# Tuning a minibinder against a CheW-like domain

The target is a CheW-like domain-containing protein from Rhodanobacteraceae, and the sequence used may be just one domain of it. The site consists mostly of β-strands and their neighbouring loops. The binder is a 63-residue helical miniprotein.

Target sequence: MNTASPRTRMPPVEATDQSWLVFALAGQRYAAPLAQVGEVLRDGELTPVPGAAPDLLGIRHLRGQIVPVMDGRRRLDLAQQPPADAASIRVVMLQVAGQTVGFRVDAIGELIHPAADAIEPPPAGRGPRTGDPVKGVVPVDGGFVALLDVARLCRVPGEA

Starting binder: QPSSSFKYFSKPFYREADKIIKLALEGASREEMEKILEEMKEAAGDDPEILRELERIYNIFLR

Predicted complex (target, then binder):
């Protein structure tokens, strides 16, 4: 019994796949897996990309890398009115397929830790069947949070 | 056992971690953020999973 067993040292902790960062877009709450968030930055100047799709706001230089920054409202097909509090705008740097993609959001919210059985299917008209990046919803205090598939959220048109 | 808090990443732990997020969003200085992080590390003791999660949250917001 002296070979250490993981079951005798600590209870299992699954923090990376069960923690989600909540953020707001057009009055709705969305979340990305915390494990896929590299950093959160203030909104800043972007270099425009001529001819790019409207949901690409531009690129920015970050630590020697060129990072595309997407408009979260356009990417989720939401209302295009500016957020009421421009000072709350942030860019969430999402890690997908070894690349970093910035995702501009109206505001950052809290962390949530839903149990797997608390995740409900996406509402009608959302989900993988429609190409929508929402993969599920979670009831929380004060409403629901839509859980995002980051790879689908950040997919560039024309990829396989 | 004062060092064995929140081994399961309970809701109270994440409520405390939200303080780090709020301070960063309100523009708290790196020094202020480091003080809060150190206080939470002391409360967590030497639990490596809690310490790792605190470091992740800190690094996401303090850049």
């Amino acid at each position: 019994m002296n070979t250490a067993s993981p079951r005798t040292r600590m209870p299992p902790v699954e923090a990376t796949d069960q923690s989600w960062l909540v953020f707001a877009l057009a009055g709705q709450r969305y979340a990305a897996p915390l494990a896929q968030v590299g950093e959160v930055l203030r909104d800043g100047e972007l270099t425009p990309v001529p001819g790019a799709a409207p949901d690409l706001l531009g690129i920015r230089h970050l630590r020697g890398q060129i990072v595309p920054v997407m408009d979260g409202r356009r990417r989720l097909d939401l209302a295009q009115q500016p957020p009421a509090d421009a000072a709350s705008i942030r860019v969430v740097m999402l890690q997908v397929a070894g690349q970093t993609v910035g995702f501009r959001v109206d505001a950052i919210g809290e962390l949530i830790h839903p149990a797997a059985d608390a995740i409900e299917p996406p509402p009608a008209g959302r989900g993988p069947r429609t190409g929508d990046p929402v993969k599920g919803v979670v009831p929380v205090d004060g409403g629901f949070v839509a859980l995002l598939d980051v790879a689908r959220l950040c997919r560039v048109p024309g990829e396989a | 056992q004062p060092s064995s808090s929140f081994k399961y990443f309970s809701k109270p732990f994440y409520r405390e971690a939200d303080k780090i997020i709020k301070l960063a969003l309100e523009g708290a200085s790196r020094e202020e953020m480091e003080k809060i992080l150190e206080e939470m590390k002391e409360a967590a003791g030497d639990d490596p999973e809690i310490l790792r999660e605190l470091e992740r949250i800190y690094n996401i917001f303090l850049r």

Structures and binding outcomes here all come from a prediction model's view of each variant's interface, and none is measured. Each trial modifies the current lead and is compared with it. Changes always refer to the binder, and target residues are labelled as such.

## Trial 1: D18E/D47M/R56F

D18 is in helix 1, D47 in a loop and R56 in helix 3. The starting design has no reliable docked position, so their partners are unknown. The variant is a poorer predicted binder. It also fails to dock convincingly, leaving no contacts to explain the drop.

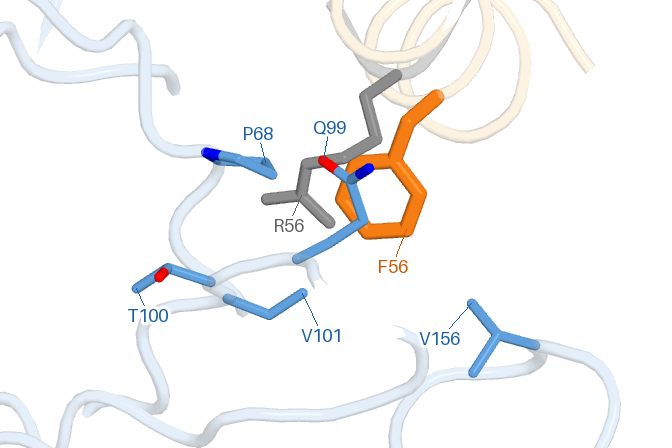
R56F near target P68, Q99 and V101, with the old binder overlaid on the new pose (old side chain gray, new one orange, target residues blue). Only one of the repeated predictions is pictured each time, with dashes for its possible hydrogen bonds; only those that persist from model to model count as bonds in the text.

## Trial 2: F61E

F61, in helix 3 and without known contacts, trades its aromatic ring for an acid. Predicted affinity falls. The placement remains uncertain, so any value the ring has is a guess at this stage.

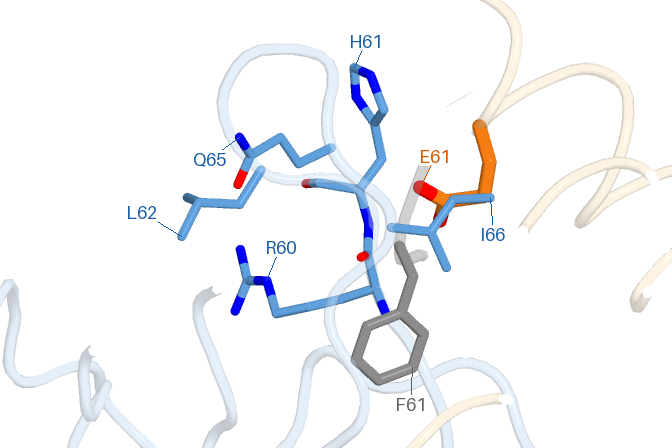
F61E near target R60, H61 and L62, with the old binder overlaid on the new pose.

## Trial 3: K7R

K7, a loop residue with no assigned partner, keeps its positive charge as arginine. Predicted binding is essentially unchanged. No definite pose emerges, and the starting design stays the current lead.

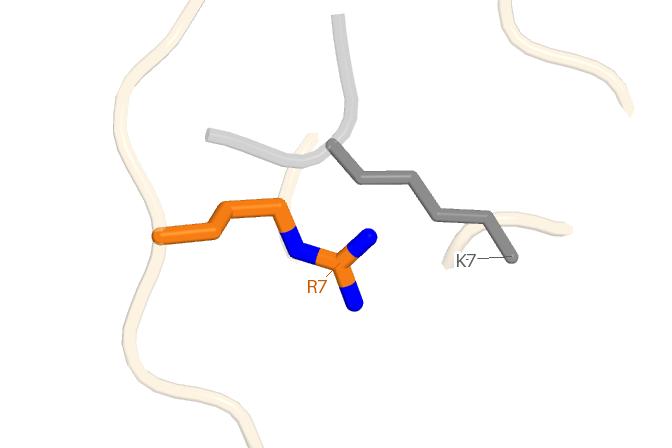
K7R with the old binder overlaid on the new pose and no target residue near enough to draw.

## Trial 4: Y8N/R56M/F61H

Loop residue Y8 changes along with R56 and F61 in helix 3, none of which has established contacts. The combination is expected to reduce affinity. Without a trustworthy complex, the cause stays open.

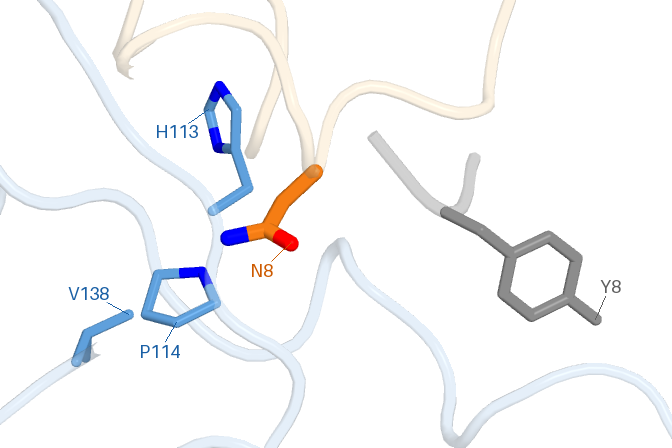
Y8N near target H113, P114 and V138, with the old binder overlaid on the new pose.

## Trial 5: R56E

This reverses the charge at R56, whose partners are still undefined. It is predicted to diminish binding. The docking is again too uncertain to show why.

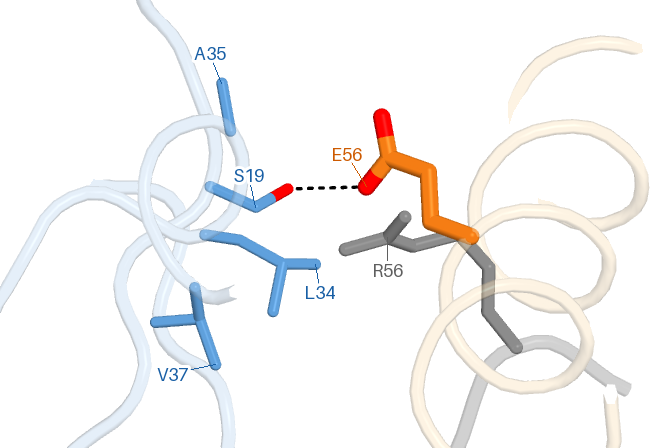
R56E with target S19, L34, A35 and V37.

## Trial 6: P48E

P48 sits at the start of helix 3, with no known target contact. The glutamate variant is a better predicted binder and becomes the current lead. The binder now has a credible pose, yet E48 makes no consistent contact with the target. The effect may be indirect, perhaps through the way helix 3 begins.

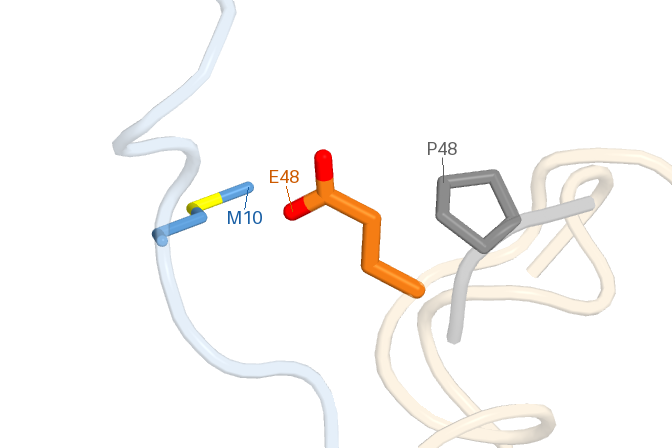
P48E with target M10.

## Trial 7: R56E

The charge reversal returns on the new background, where R56 rests against target L34 and A35. Predicted affinity falls sharply, and the pose loses its definition. A likely reason is that glutamate, shorter and negative, cannot replace arginine along this target loop and its backbone carbonyls.

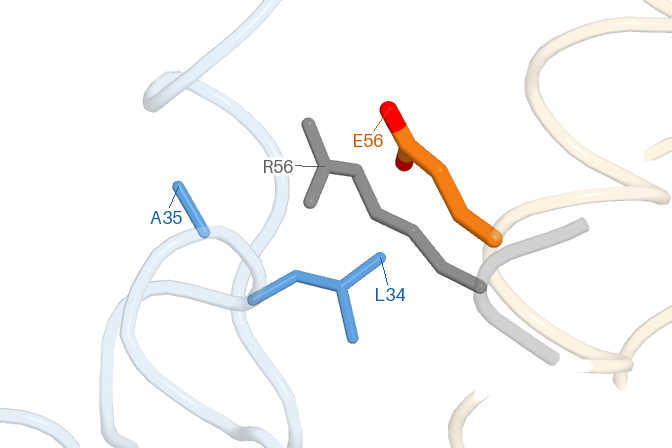
R56E beside target L34 and A35.

## Trial 8: F9E/Y14P/R56K

Loop residue F9 leans on target H113. Y14, in helix 1, touches target L111 and H113 and hydrogen-bonds to the latter, while R56 meets target L34 and A35. The result is a far poorer predicted binder, with no dependable pose. Proline probably disturbs helix 1, and the other changes prevent a fair test of lysine at 56.

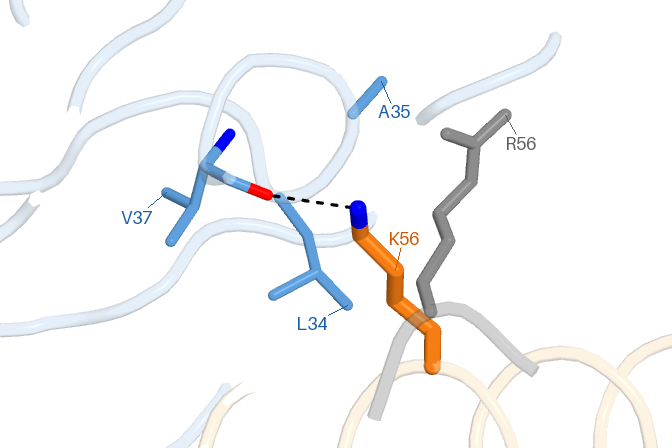
R56K beside target L34, A35 and V37.

## Trial 9: Q1G/Y14M/I60F

Q1 has no lasting target contact, and Y14 lies against target L111 and H113. I60, in helix 3, nestles among target L34, V37, E39 and V40, with a backbone-to-backbone hydrogen bond to V40. These changes are expected to reduce affinity greatly. The model can no longer place the binder. Phenylalanine may be too bulky for the space at 60, though it is not tested alone.

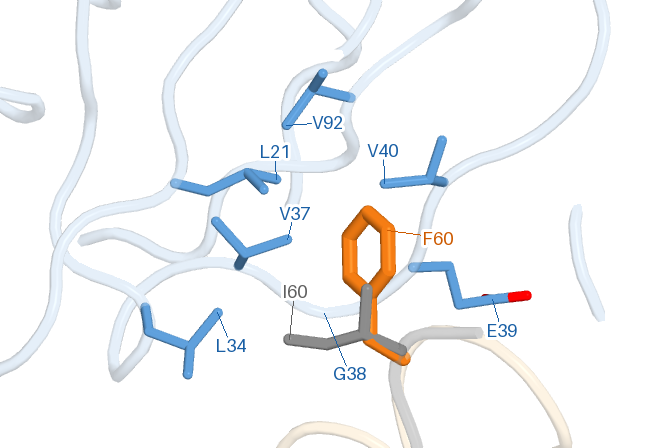
I60F among target L34, V37, E39 and V40, with the variant overlaid on the earlier pose.

## Trial 10: D18P/I60V/F61H

D18 touches target E110 and hydrogen-bonds to the backbone of target L111. I60 fills its niche by target V37 and V40, and F61 covers target L21 and V40. Predicted binding drops steeply, and no clear pose survives. Either a proline in mid-helix or the loss of hydrophobic surface at 60 and 61 could be responsible.

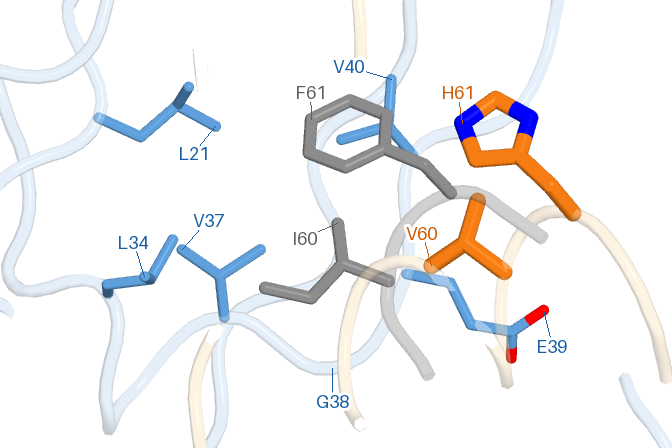
I60V/F61H near target L21, V37 and V40, with the variant overlaid on the earlier pose.

## Trial 11: D18N

D18, next to target E110 and bonded to the target L111 backbone, becomes an amide of similar size. This is predicted to boost binding greatly, and the variant takes over as the current lead.

The pose shifts. N18 keeps the hydrogen bond and the E110 contact, and also packs against target L111. Removing a negative charge beside a glutamate probably relieves repulsion. Asparagine can also donate a hydrogen bond through its side chain, which a charged aspartate cannot.

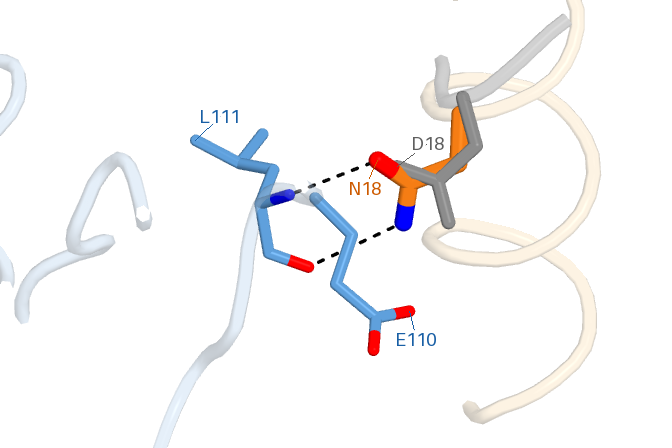
D18N beside target E110 and L111.

## Trial 12: F9L/L25K/R56E

F9 touches target H113, and R56 touches target L34 and A35. L25, in helix 1, lies against target R90 and I108, with its backbone hydrogen-bonded to R90. Predicted affinity plunges, and the docking becomes unreliable. R56E was already costly alone and may be enough to explain this, although a lysine near target R90 could add repulsion.

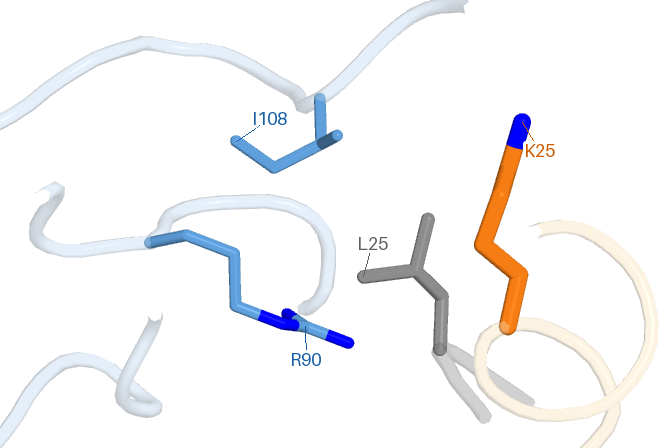
L25K near target R90 and I108, with the variant overlaid on the earlier pose.

## Trial 13: F9M/Y14V/L51K

F9 contacts target H113. Y14 packs against target L111 and H113 and now hydrogen-bonds to target S19, while L51 in helix 3 has no regular target partner. Together the changes are expected to enhance affinity, and all three are carried forward.

M9 and K51 make no persistent contact, and V14 only grazes target S19, L111 and H113. The pose moves, however: binder F13 reaches target L111, and R56 hydrogen-bonds to the backbone of target L34 and V37. Binder L25 loses target R90, and binder E53 loses its bond to target S19. The smaller residue at 14 may allow this reseating, but no single change can take the credit.

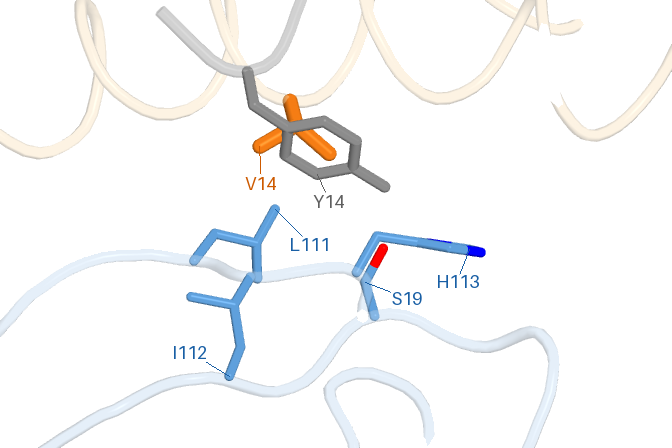
Y14V with target S19, L111, I112 and H113.

## Trial 14: L25H

In the current lead, L25 packs against target I108. Histidine here makes a much poorer predicted binder. H25 loses that contact and merely brushes target S88 and R90. A polar ring seems a poor substitute for leucine against isoleucine, which also fits the earlier result with lysine.

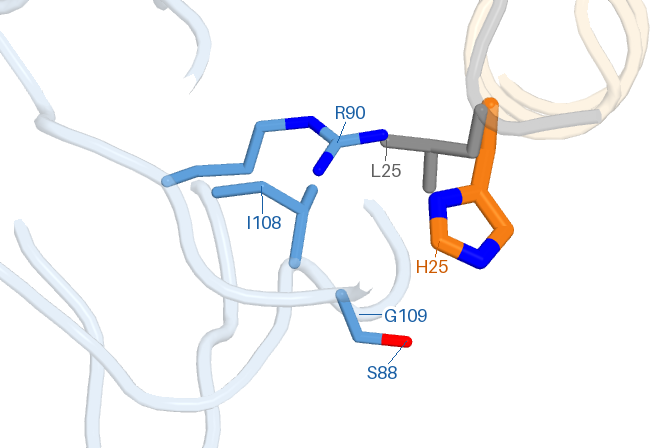
L25H with target S88, R90, I108 and G109.

## Trial 15: R56Y/I60L/R63K

R56 bonds to the backbone of target L34 and V37, I60 sits against target V37, E39 and V40, and terminal R63 touches target L41. Predicted affinity falls.

Y56 preserves both hydrogen bonds, and K63 moves to target E39. L60 retains the backbone bond to target V40 but packs on V37, G38 and E39, no longer on V40. Binder F61 also loses target L21 and I108. This looser hydrophobic fit is a plausible cause, though the three changes cannot be separated.

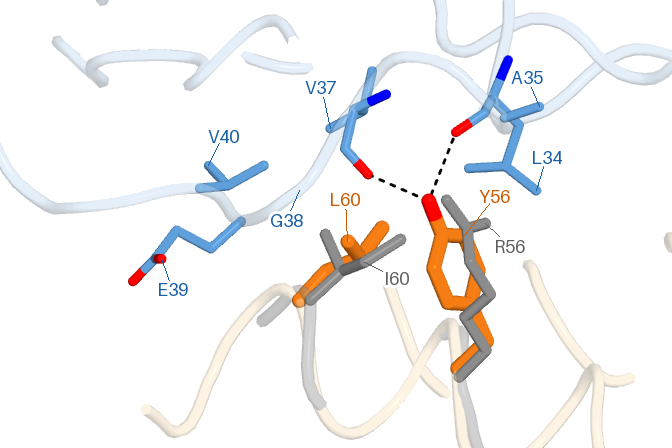
I60L/R56Y along target L34, A35 and V37 to V40.

## Trial 16: V14L/I21K/R56L

V14 skims target S19, L111 and H113, and I21 in helix 1 lightly touches target L21, I108, G109 and L111. R56 holds the target backbone at L34 and V37. The set is predicted to diminish binding severely, and it leaves no credible pose. Leucine at 56 has no side-chain hydrogen-bond donor, and lysine at 21 brings charge to a greasy patch, so both are suspects.

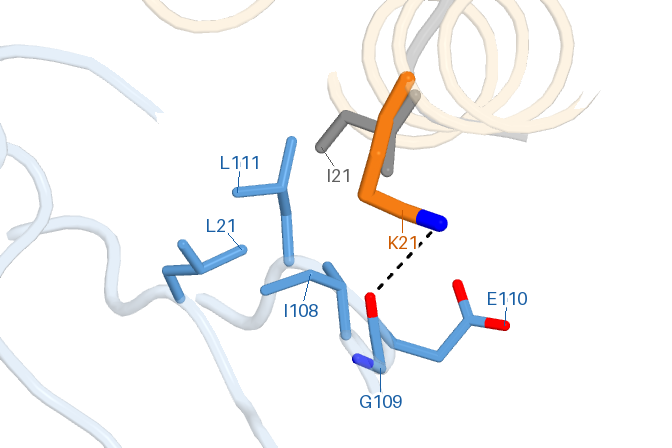
I21K near target L21, I108, G109 and L111.

## Trial 17: S10H/A17T/A24M

Loop residue S10 has no stable target contact. In helix 1, A17 just reaches target L111 and A24 just reaches target R42. Expected affinity is far lower, and the binder's position becomes uncertain. All three replacements are larger, so crowding is possible, but the contacts do not settle it.

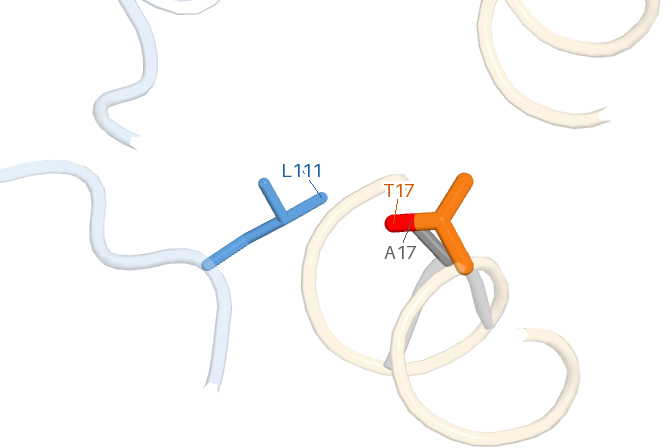
A17T beside target L111.

## Trial 18: F6L/I21V/F61Y

Loop residue F6 has no consistent partner, I21 grazes the patch around target I108 and L111, and F61 packs against target L21, V40 and I108. Predicted affinity drops substantially.

The pose shifts, with L6 still unengaged and V21 against target E110 and L111. Y61 keeps target L21 and I108 and hydrogen-bonds to the target G109 backbone, but leaves V40. Binder V14 and I57 gain target L111, and L25 moves from target I108 to G109. Binder F13 loses target L111, and N18 loses target E110. The added hydroxyl may favor a less suitable seating, a reminder that a new hydrogen bond need not help overall.

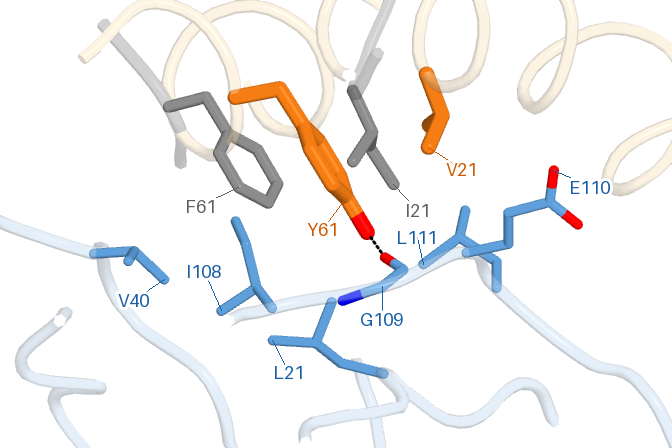
F61Y/I21V with target L21, V40 and I108 to L111.

## Trial 19: S3Y/M40Q/I57V

S3 in the N-terminal loop and M40 in helix 2 have no regular target contacts, while I57 in helix 3 packs against target L34. Predicted affinity rises, and all three changes are kept.

Y3 brushes target D141, Q40 remains out of contact, and V57 only lightly touches target L34. Elsewhere, binder Y8 gains a hydrogen bond to the target P139 backbone, F13 reaches target L34, and V14 settles onto target L111. The smaller valine may make room for F13, but its contribution is not isolated.

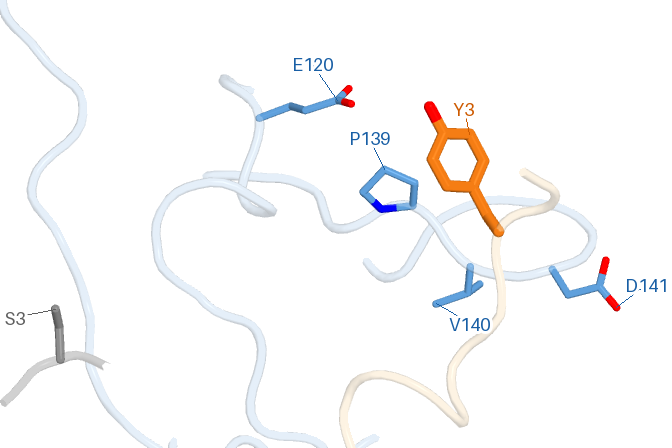
S3Y near target E120, P139, V140 and D141, with the old binder overlaid on the new pose.

## What the predictions favor

The best design is the one from trial 19, carrying S3Y/F9M/Y14V/D18N/M40Q/P48E/L51K/I57V. It is a far better predicted binder than the start, with a confidently modelled interface.

Final binder: QPYSSFKYMSKPFVREANKIIKLALEGASREEMEKILEEQKEAAGDDEEIKRELERVYNIFLR

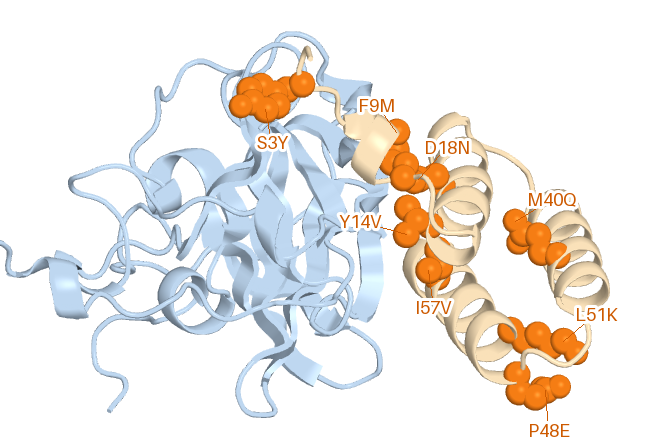
The final complex, with the target pale blue, the binder pale orange and side chains that differ from the start as orange spheres.

The predictions favor hydrophobic packing combined with hydrogen bonds to the target's backbone. On helix 1, that means neutral N18 bonding to target L111, and leucine at 25 against target I108. F13 covers target L34 and L111, while compact V14 meets target L111 and H113.

On helix 3, arginine is preferred at 56, where it bonds to the backbone of target L34, A35 and V37. I60 fits against target V37, E39 and V40, and F61 covers target L21, V40 and I108. The case for those two rests mostly on combined changes.

In the N-terminal loop, aromatic Y8 lies against target I112, P114, A118, V138 and V140 and bonds to the backbone of target H113 and P139. Binder K11 forms a salt bridge with target D17 and a hydrogen bond to target H113, and M9 touches target E110. The trials say less about alternatives here.

The clearest things to avoid are an acid at 18 or 56 and histidine at 25. Prolines within helix 1, charge at 21, polar groups at 61 and extra bulk at 17, 24 or 60 also look unfavorable in the predictions, on less direct evidence.